What an RWD domain-containing protein asks of a minibinder

The target is an RWD domain-containing protein from the tapeworm Hymenolepis diminuta. The site is mostly helical, joining the target's N-terminal end to stretches further along its chain.

Target sequence: MSLLEFEMVGIKSAIESEDQMQYEYVDDTSSQFVIQRVFARPVTYIFHIPSNYPREIPTFQYIGEEARLVNSVNAFPDTDRTLTRLFLRVIFLDYLRYNIPFPDCFMAIDPIFYLYLQNQYESSTE

Starting binder, 73 residues: SSMTLAEAIEYLKDRIREARAMGLEELDDETIERLVARYGGNEALYALLREAGADDPEALLRRIFREVRAEGQ

Here is the predicted structure of the unmutated complex.
């Protein structure tokens, strides 16, 4: 099992056990990981996985309610170097935006990075 | 075709090194125990470590944390 395959198993398992944001898989290839958040205002998240991952880092885009593609280059290359960490930051902000506690299933994927995310964003709730 | 134990250890060490570069708190023994406990919910990681040859994934995680802490001395 490659590193990417291992990360995908962990991410998929956590998505399947989560039931608040209702994330759904849209596309799952070696070059793209795509999910939809069904809850509230729907968003499509597109993670681009470079062919030489993990040597190069993944990037992120999303399509919001207005059907407008918003390009978001990974602004944190020192911290969001894995698909898992980029994914966790993106969904952490979803939970924060809607004031829903971040679930244990995502926390357990990378508990150290979860502590980082709390430290970065905890004062932005309410 | 499978990730070796050495590769799994290096993967985990890199995650910890990255977190330390981000300025997280010191990895004292109490913090290490809290983090190991939280990793307990990550069955995919434990399955990987056992498949790679680790008899005691929790003990291995503690060792990995301590080794990275020592690198920052």
């Amino acid at each position: 099992m490659s590193l990417l395959e291992f990360e995908m198993v962990g991410i998929k398992s956590a998505i399947e056990s989560e039931d608040q944001m209702q994330y759904e898989y849209v596309d799952d290839t070696s070059s793209q990981f795509v999910i939809q958040r069904v809850f509230a205002r729907p968003v499509t998240y597109i993670f681009h996985i470079p062919s030489n991952y993990p040597r190069e880092i993944p990037t992120f885009q999303y399509i919001g309610e207005e059907a407008r593609l918003v390009n978001s280059v990974n602004a944190f290359p020192d911290t969001d170097r894995t698909l898992t960490r980029l994914f966790l930051r993106v969904i952490f902000l979803d939970y924060l935006r809607y004031n829903i506690p971040f679930p244990d299933c995502f926390m357990a994927i990378d508990p150290i990075f979860y502590l980082y995310l709390q430290n970065q964003y905890e004062s932005s709730t309410e | 075709s499978s990730m070796t134990l050495a590769e799994a250890i290096e993967y985990l060490k890199d995650r910890i090194r990255e977190a330390r570069a981000m300025g997280l708190e010191e990895l004292d023994d109490e913090t290490i125990e809290r983090l190991v406990a939280r990793y307990g919910g990550n069955e995919a990681l434990y399955a990987l470590l056992r498949e790679a040859g680790a008899d005691d994934p929790e003990a291995l995680l503690r060792r990995i944390f301590r080794e990275v802490r020592a690198e920052g001395q």

All structures and binding outcomes here are computed, not measured. Mutations are always in the binder, and each mutant is made from and compared with the baseline, the best design so far.

1. Q: Binder E18 forms a salt bridge with target R85, while Y39 rests on target P111 and L45 on target F6. Would E18D/Y39D/L45V be preferred over the baseline?

A: No, the baseline is predicted to bind far better. The mutant has no reliable docked position. Losing hydrophobic surface at 39 and 45 may be responsible, but the mutations cannot be separated.

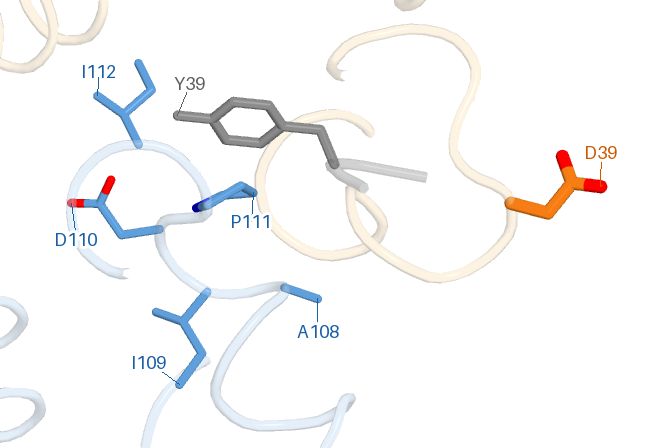
Y39D, overlaid on the baseline pose near target D110, P111 and I112, with the old side chain gray, the new one orange and target residues blue. Throughout, dashed lines are the polar contacts of just the one model drawn; the text follows the consensus of the predictions, so the two can differ.

2. Q: Binder S1 grazes the target's N-terminus, binder S2 hydrogen-bonds to the backbone of target M1, and Y39 lies on target P111. Would swapping in S1H/S2D/Y39N be an upgrade?

A: No, a large predicted downgrade. Again no dependable pose emerges. Both mutants so far put a small polar group at 39, making that ring's loss a suspect.

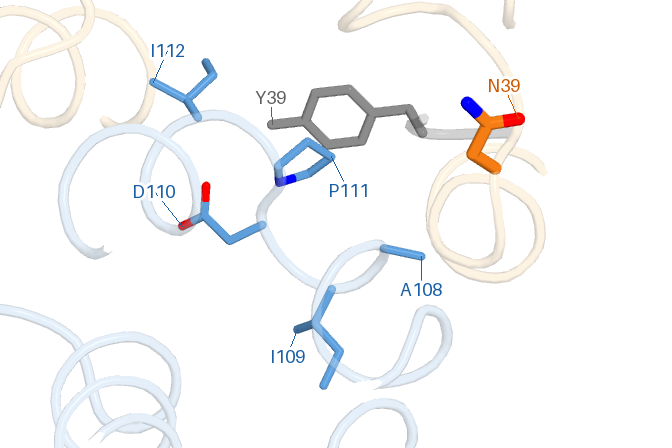
Y39N, overlaid on the baseline pose near target D110, P111 and I112.

3. Q: Binder R20, in helix 1, makes no lasting target contact. Is it correct to say that R20Y outperforms the baseline?

A: Correct, it is predicted to bind better. Y20 also stays clear of the target, so contacts do not explain the gain. R20Y joins the baseline.

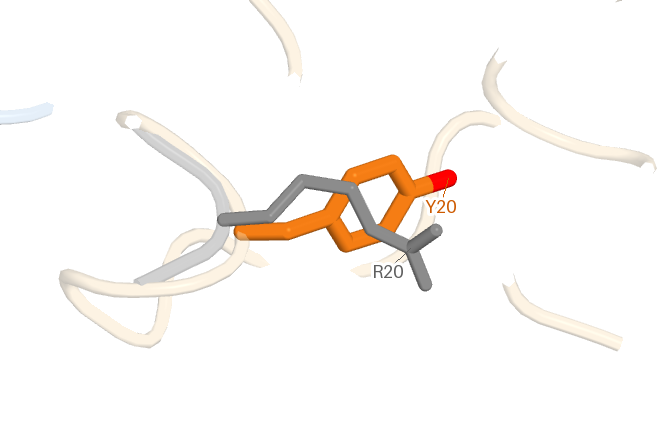
R20Y, with no target residue near enough to draw.

4. Q: Binder Y11 packs against target L3 and F6, and both R38 and Y39 against target P111. How would you describe the impact of Y11M/R38F/Y39Q?

A: Strongly negative, by prediction. The model cannot place this mutant with confidence. Two tyrosines leave separate hydrophobic patches, and a new ring at 38 evidently cannot make up for that.

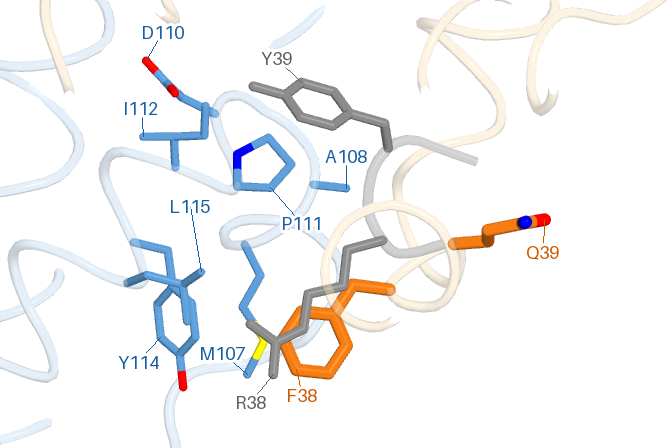
R38F and Y39Q near target D110, P111, I112 and L115.

5. Q: Binder E18 pairs with target R85, M22 touches target T79, F113 and Y116, and R38 meets target P111. Would E18D/M22F/R38A bind better or worse than the baseline?

A: Better, as modelled, and all three mutations carry forward. D18 keeps the salt bridge, and A38 still reaches P111. F22 holds methionine's partners and adds target R85 and I112. Elsewhere, binder F65 gains contact with I112, while binder L24 loses it and R15 stops packing on R85. A broad ring filling a partly aromatic pocket is a plausible reason, though it is not isolated here.

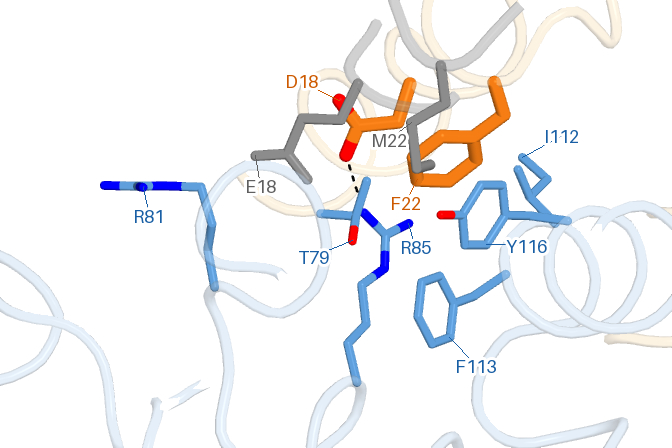
M22F and E18D among target T79, R85, I112, F113 and Y116.

6. Q: Binder A19, in helix 1, sits against target I112. Pick the right word for A19F's binding: stronger or weaker?

A: Stronger, in the prediction, so A19F is kept. F19 meets the same isoleucine and probably buries more of it than a methyl group can. Binder A44 also picks up target V9.

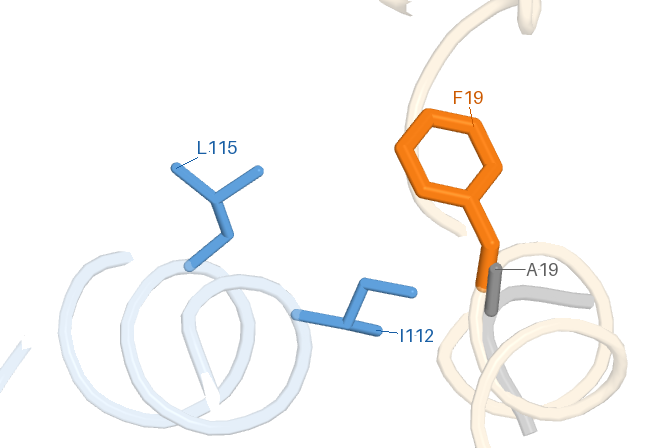
A19F beside target I112 and L115.

7. Q: Binder D55 is a loop residue without a steady target partner. Would D55E be preferred over the baseline?

A: No, neither is predicted to bind better. E55 keeps the charge and remains off the interface. The baseline stands.

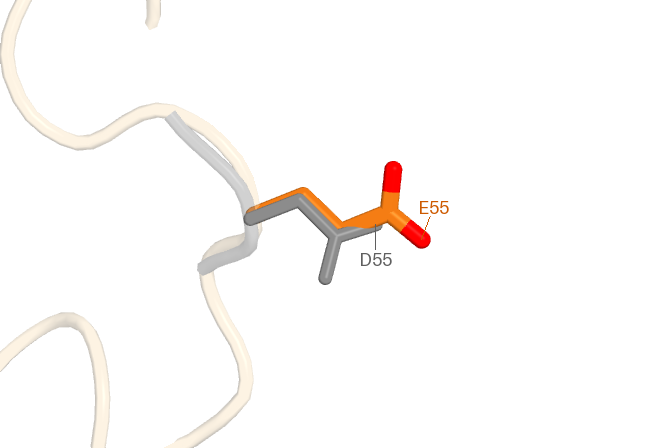
D55E, with no target residue close enough to show.

8. Q: Binder I16 contacts target I112, D18 pairs with target R85, and L48 touches target M1 and F6. Suppose someone swapped in I16Y/D18S/L48I: would that be an upgrade?

A: No, a large computed downgrade. Y16 and I48 keep the same partners, but S18 offers R85 only a hydrogen bond, and binder N42 loses its bond to the backbone of target I109. The missing charge pair or crowding by Y16 could each contribute.

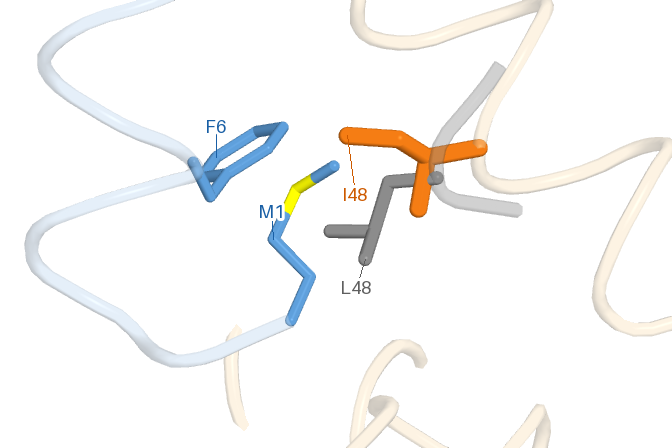
L48I beside target M1 and F6.

9. Q: Binder Y11 covers target L3 and F6, F19 covers target I112, and Y39 covers target P111. Is it correct that Y11Q/F19Q/Y39I outperforms the baseline?

A: Incorrect, it is predicted to underperform badly, with no trustworthy pose. Three aromatic rings go at once, two for polar glutamine, which likely suits these greasy surfaces poorly.

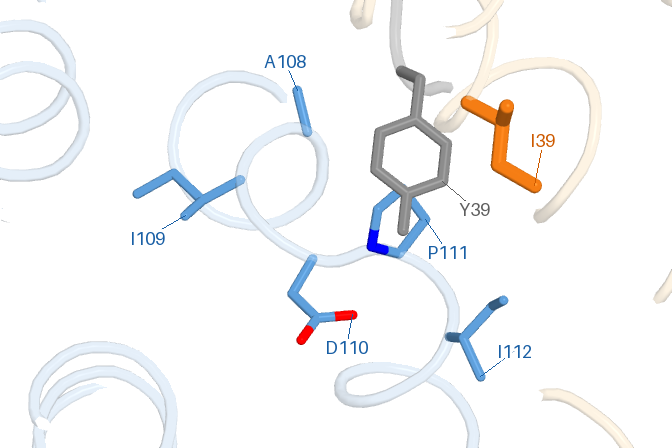
Y39I near target D110, P111 and I112.

10. Q: Binder A8 and E25 have no stable target contacts, and G41 only brushes target A108. What is the impact of A8V/E25G/G41R?

A: Positive, most likely, in the model, and all three enter the baseline. The new residues make no more contact than the old. However, binder Y39 gains a hydrogen bond to target D110 and packing on target I112, and binder S2 settles against target M1. Binder L35 leaves target P111, and A44 leaves target V9. The benefit may be an indirect shift in fit, traceable to no single mutation.

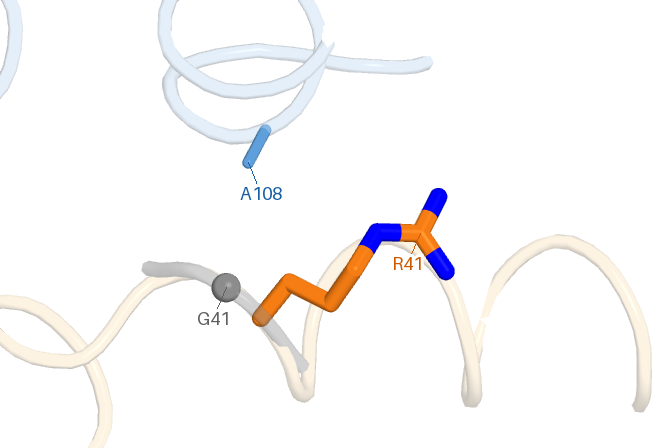
G41R near target A108.

11. Q: Binder D18 forms a salt bridge with target R85. Would D18E bind better or worse than the baseline?

A: Neither, it is predicted to be about the same, and D18 stays. Glutamate makes the bridge too, suggesting that either acid serves and that E18D contributed little in mutant 5.

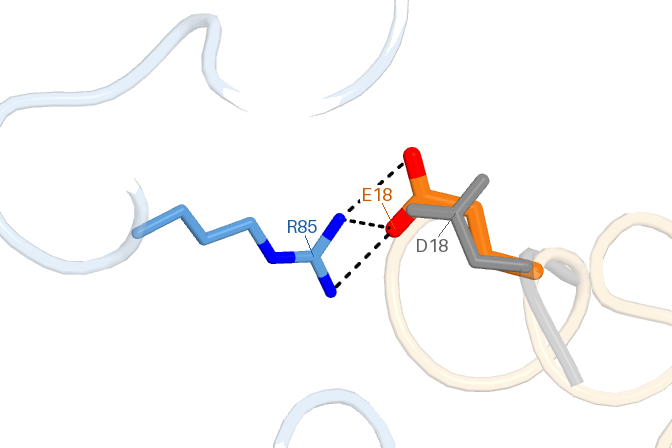
D18E beside target R85.

12. Q: Binder F22 nestles among target T79, R85, I112, F113 and Y116. Is binding with F22I stronger or weaker?

A: Weaker, as computed. I22 reaches only Y116. Small gains elsewhere, including binder L35 on target P111, do not compensate. A short, branched side chain apparently cannot span the pocket, so being hydrophobic is not enough.

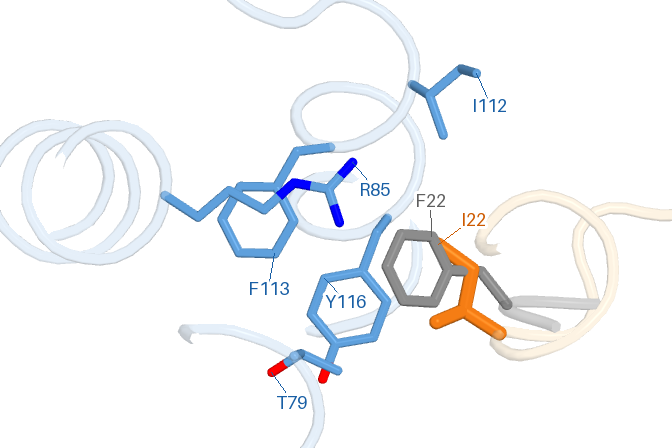
F22I among target T79, R85, I112, F113 and Y116.

13. Q: Binder R34 skims target L115, and L45 packs against target F6. Y39 bonds to target D110 and lies across P111 and I112. Would R34M/Y39I/L45V be preferred over the baseline?

A: No, the baseline is predicted to bind better. M34 finds target M107, but I39 keeps only P111, and V45 leaves F6, just grazing target G10. Neighbors rearrange too, with binder L24 replacing F65 on target I112. The smaller side chains at 39 and 45 probably give up more than M34 adds.

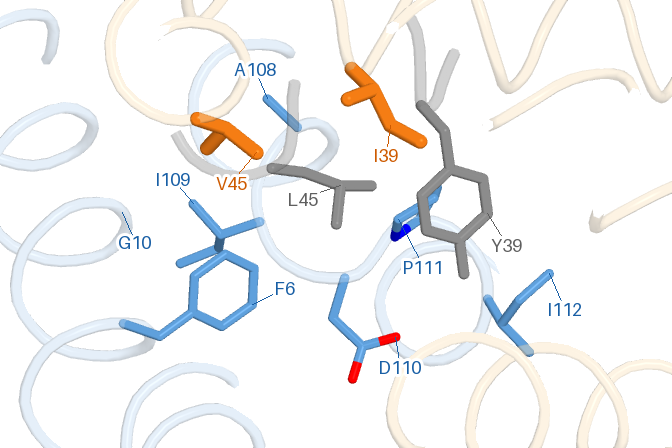
Y39I and L45V near target F6, G10, D110, P111 and I112.

14. Q: Binder R34, in helix 2, only just reaches target L115. Would swapping in R34H be an upgrade?

A: No, more of a wash in the prediction, so R34 stays. H34 has no steady partner, suggesting that the original contact matters little.

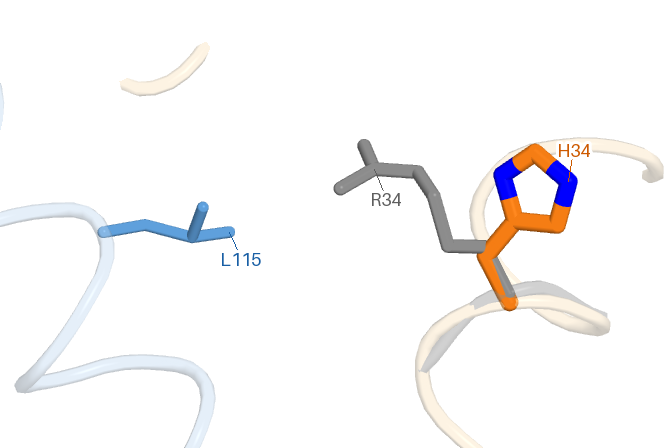
R34H near target L115.

15. Q: Binder N42, in a loop, hydrogen-bonds to the backbone of target A108 and I109 and packs against A108. Is it correct that N42S outperforms the baseline?

A: Incorrect, predicted performance is on par, and N42 stays. S42 loses both bonds and scarcely meets A108. The bonds seem dispensable, perhaps because water can replace them, so the lost I109 bond probably does not explain mutant 8.

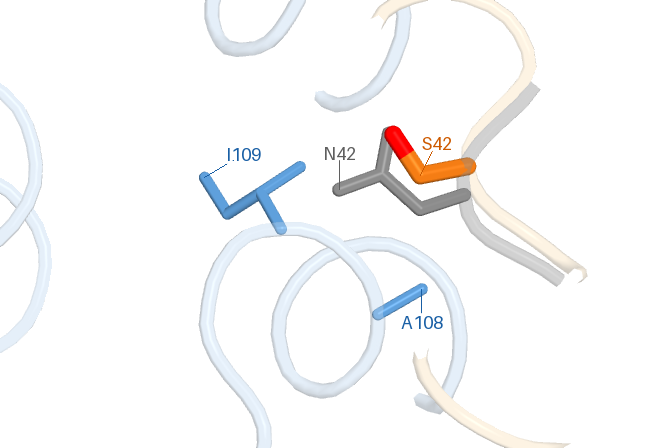
N42S near target A108 and I109.

16. Q: Binder Y39 hydrogen-bonds to target D110 and covers target P111 and I112. How would you describe the impact of Y39R?

A: Negative, most likely, as modelled. R39 keeps P111 but loses I112 and forms no salt bridge with D110. Binder F65 also slips off I112. This single mutation suggests that tyrosine's flat ring and hydroxyl fit here better than a flexible positive charge.

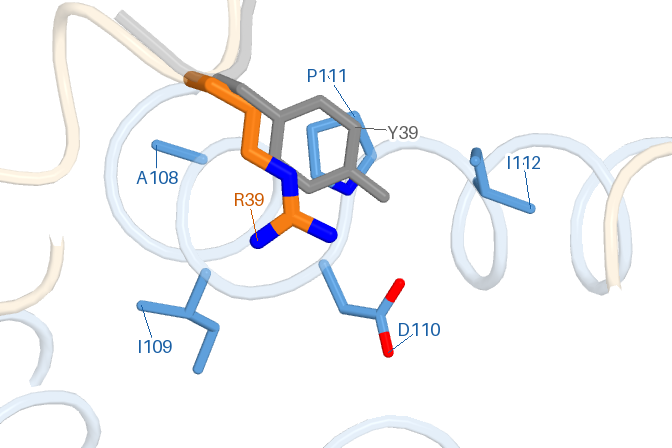
Y39R near target D110, P111 and I112.

17. Q: Binder L24 packs against target L115, R34 brushes that same residue, and L48 rests on target F6. Would L24R/R34Q/L48K bind better or worse than the baseline?

A: Much worse, by prediction. R24 only grazes target L115 and N119, Q34 has no steady partner, and K48 lies against target M1 and F6. Binder S1 gains backbone bonds to the target's N-terminus, but Y39 loses target D110 and I112. Since 34 tolerates histidine, the charges placed against hydrophobic surfaces are the likelier cause.

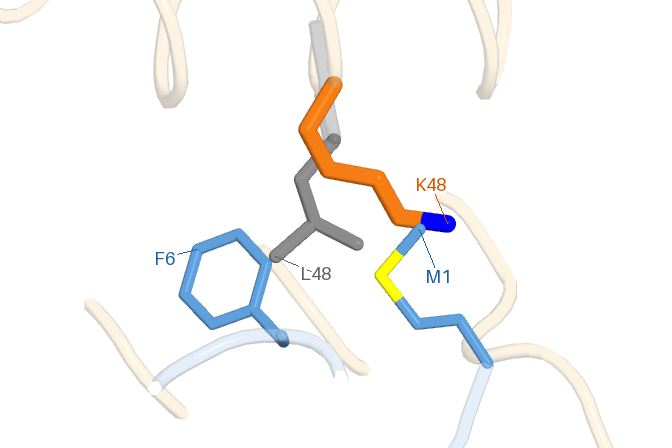
L48K beside target M1 and F6.

The best design overall is mutant 10, which carries A8V/E18D/A19F/R20Y/M22F/E25G/R38A/G41R. It has a confidently modelled interface and is predicted to bind far better than the starting design.

Final sequence: SSMTLAEVIEYLKDRIRDFYAFGLGELDDETIERLVAAYGRNEALYALLREAGADDPEALLRRIFREVRAEGQ

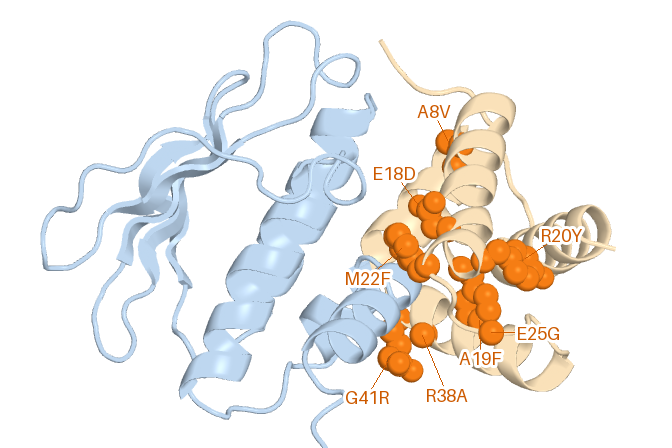
The whole final complex, with the target pale blue, the binder pale orange and side chains that differ from the start as orange spheres.

The predictions favor broad hydrophobic coverage around target P111, I112, F113 and Y116, with aromatic rings at binder 19, 22 and 39. Single mutations support F19 over alanine, F22 over isoleucine and Y39 over arginine, with Y39 also bonding to target D110. Binder I16, L35 and F65 complete the packing on I112, and L24 covers target L115.

A second patch, target L3 and F6, appears to favor binder Y11, L45 and L48, while target R85 pairs equally well with either acid at binder 18. Evidence for keeping those hydrophobic residues and that charge comes only from combined mutations. Binder 34, 42 and 55 tolerate the single changes tried, and Y20 is favored for reasons the contacts do not reveal.

The predictions argue against replacing Y39, shrinking F22, or putting polar or charged side chains where the binder covers the target's hydrophobic patches.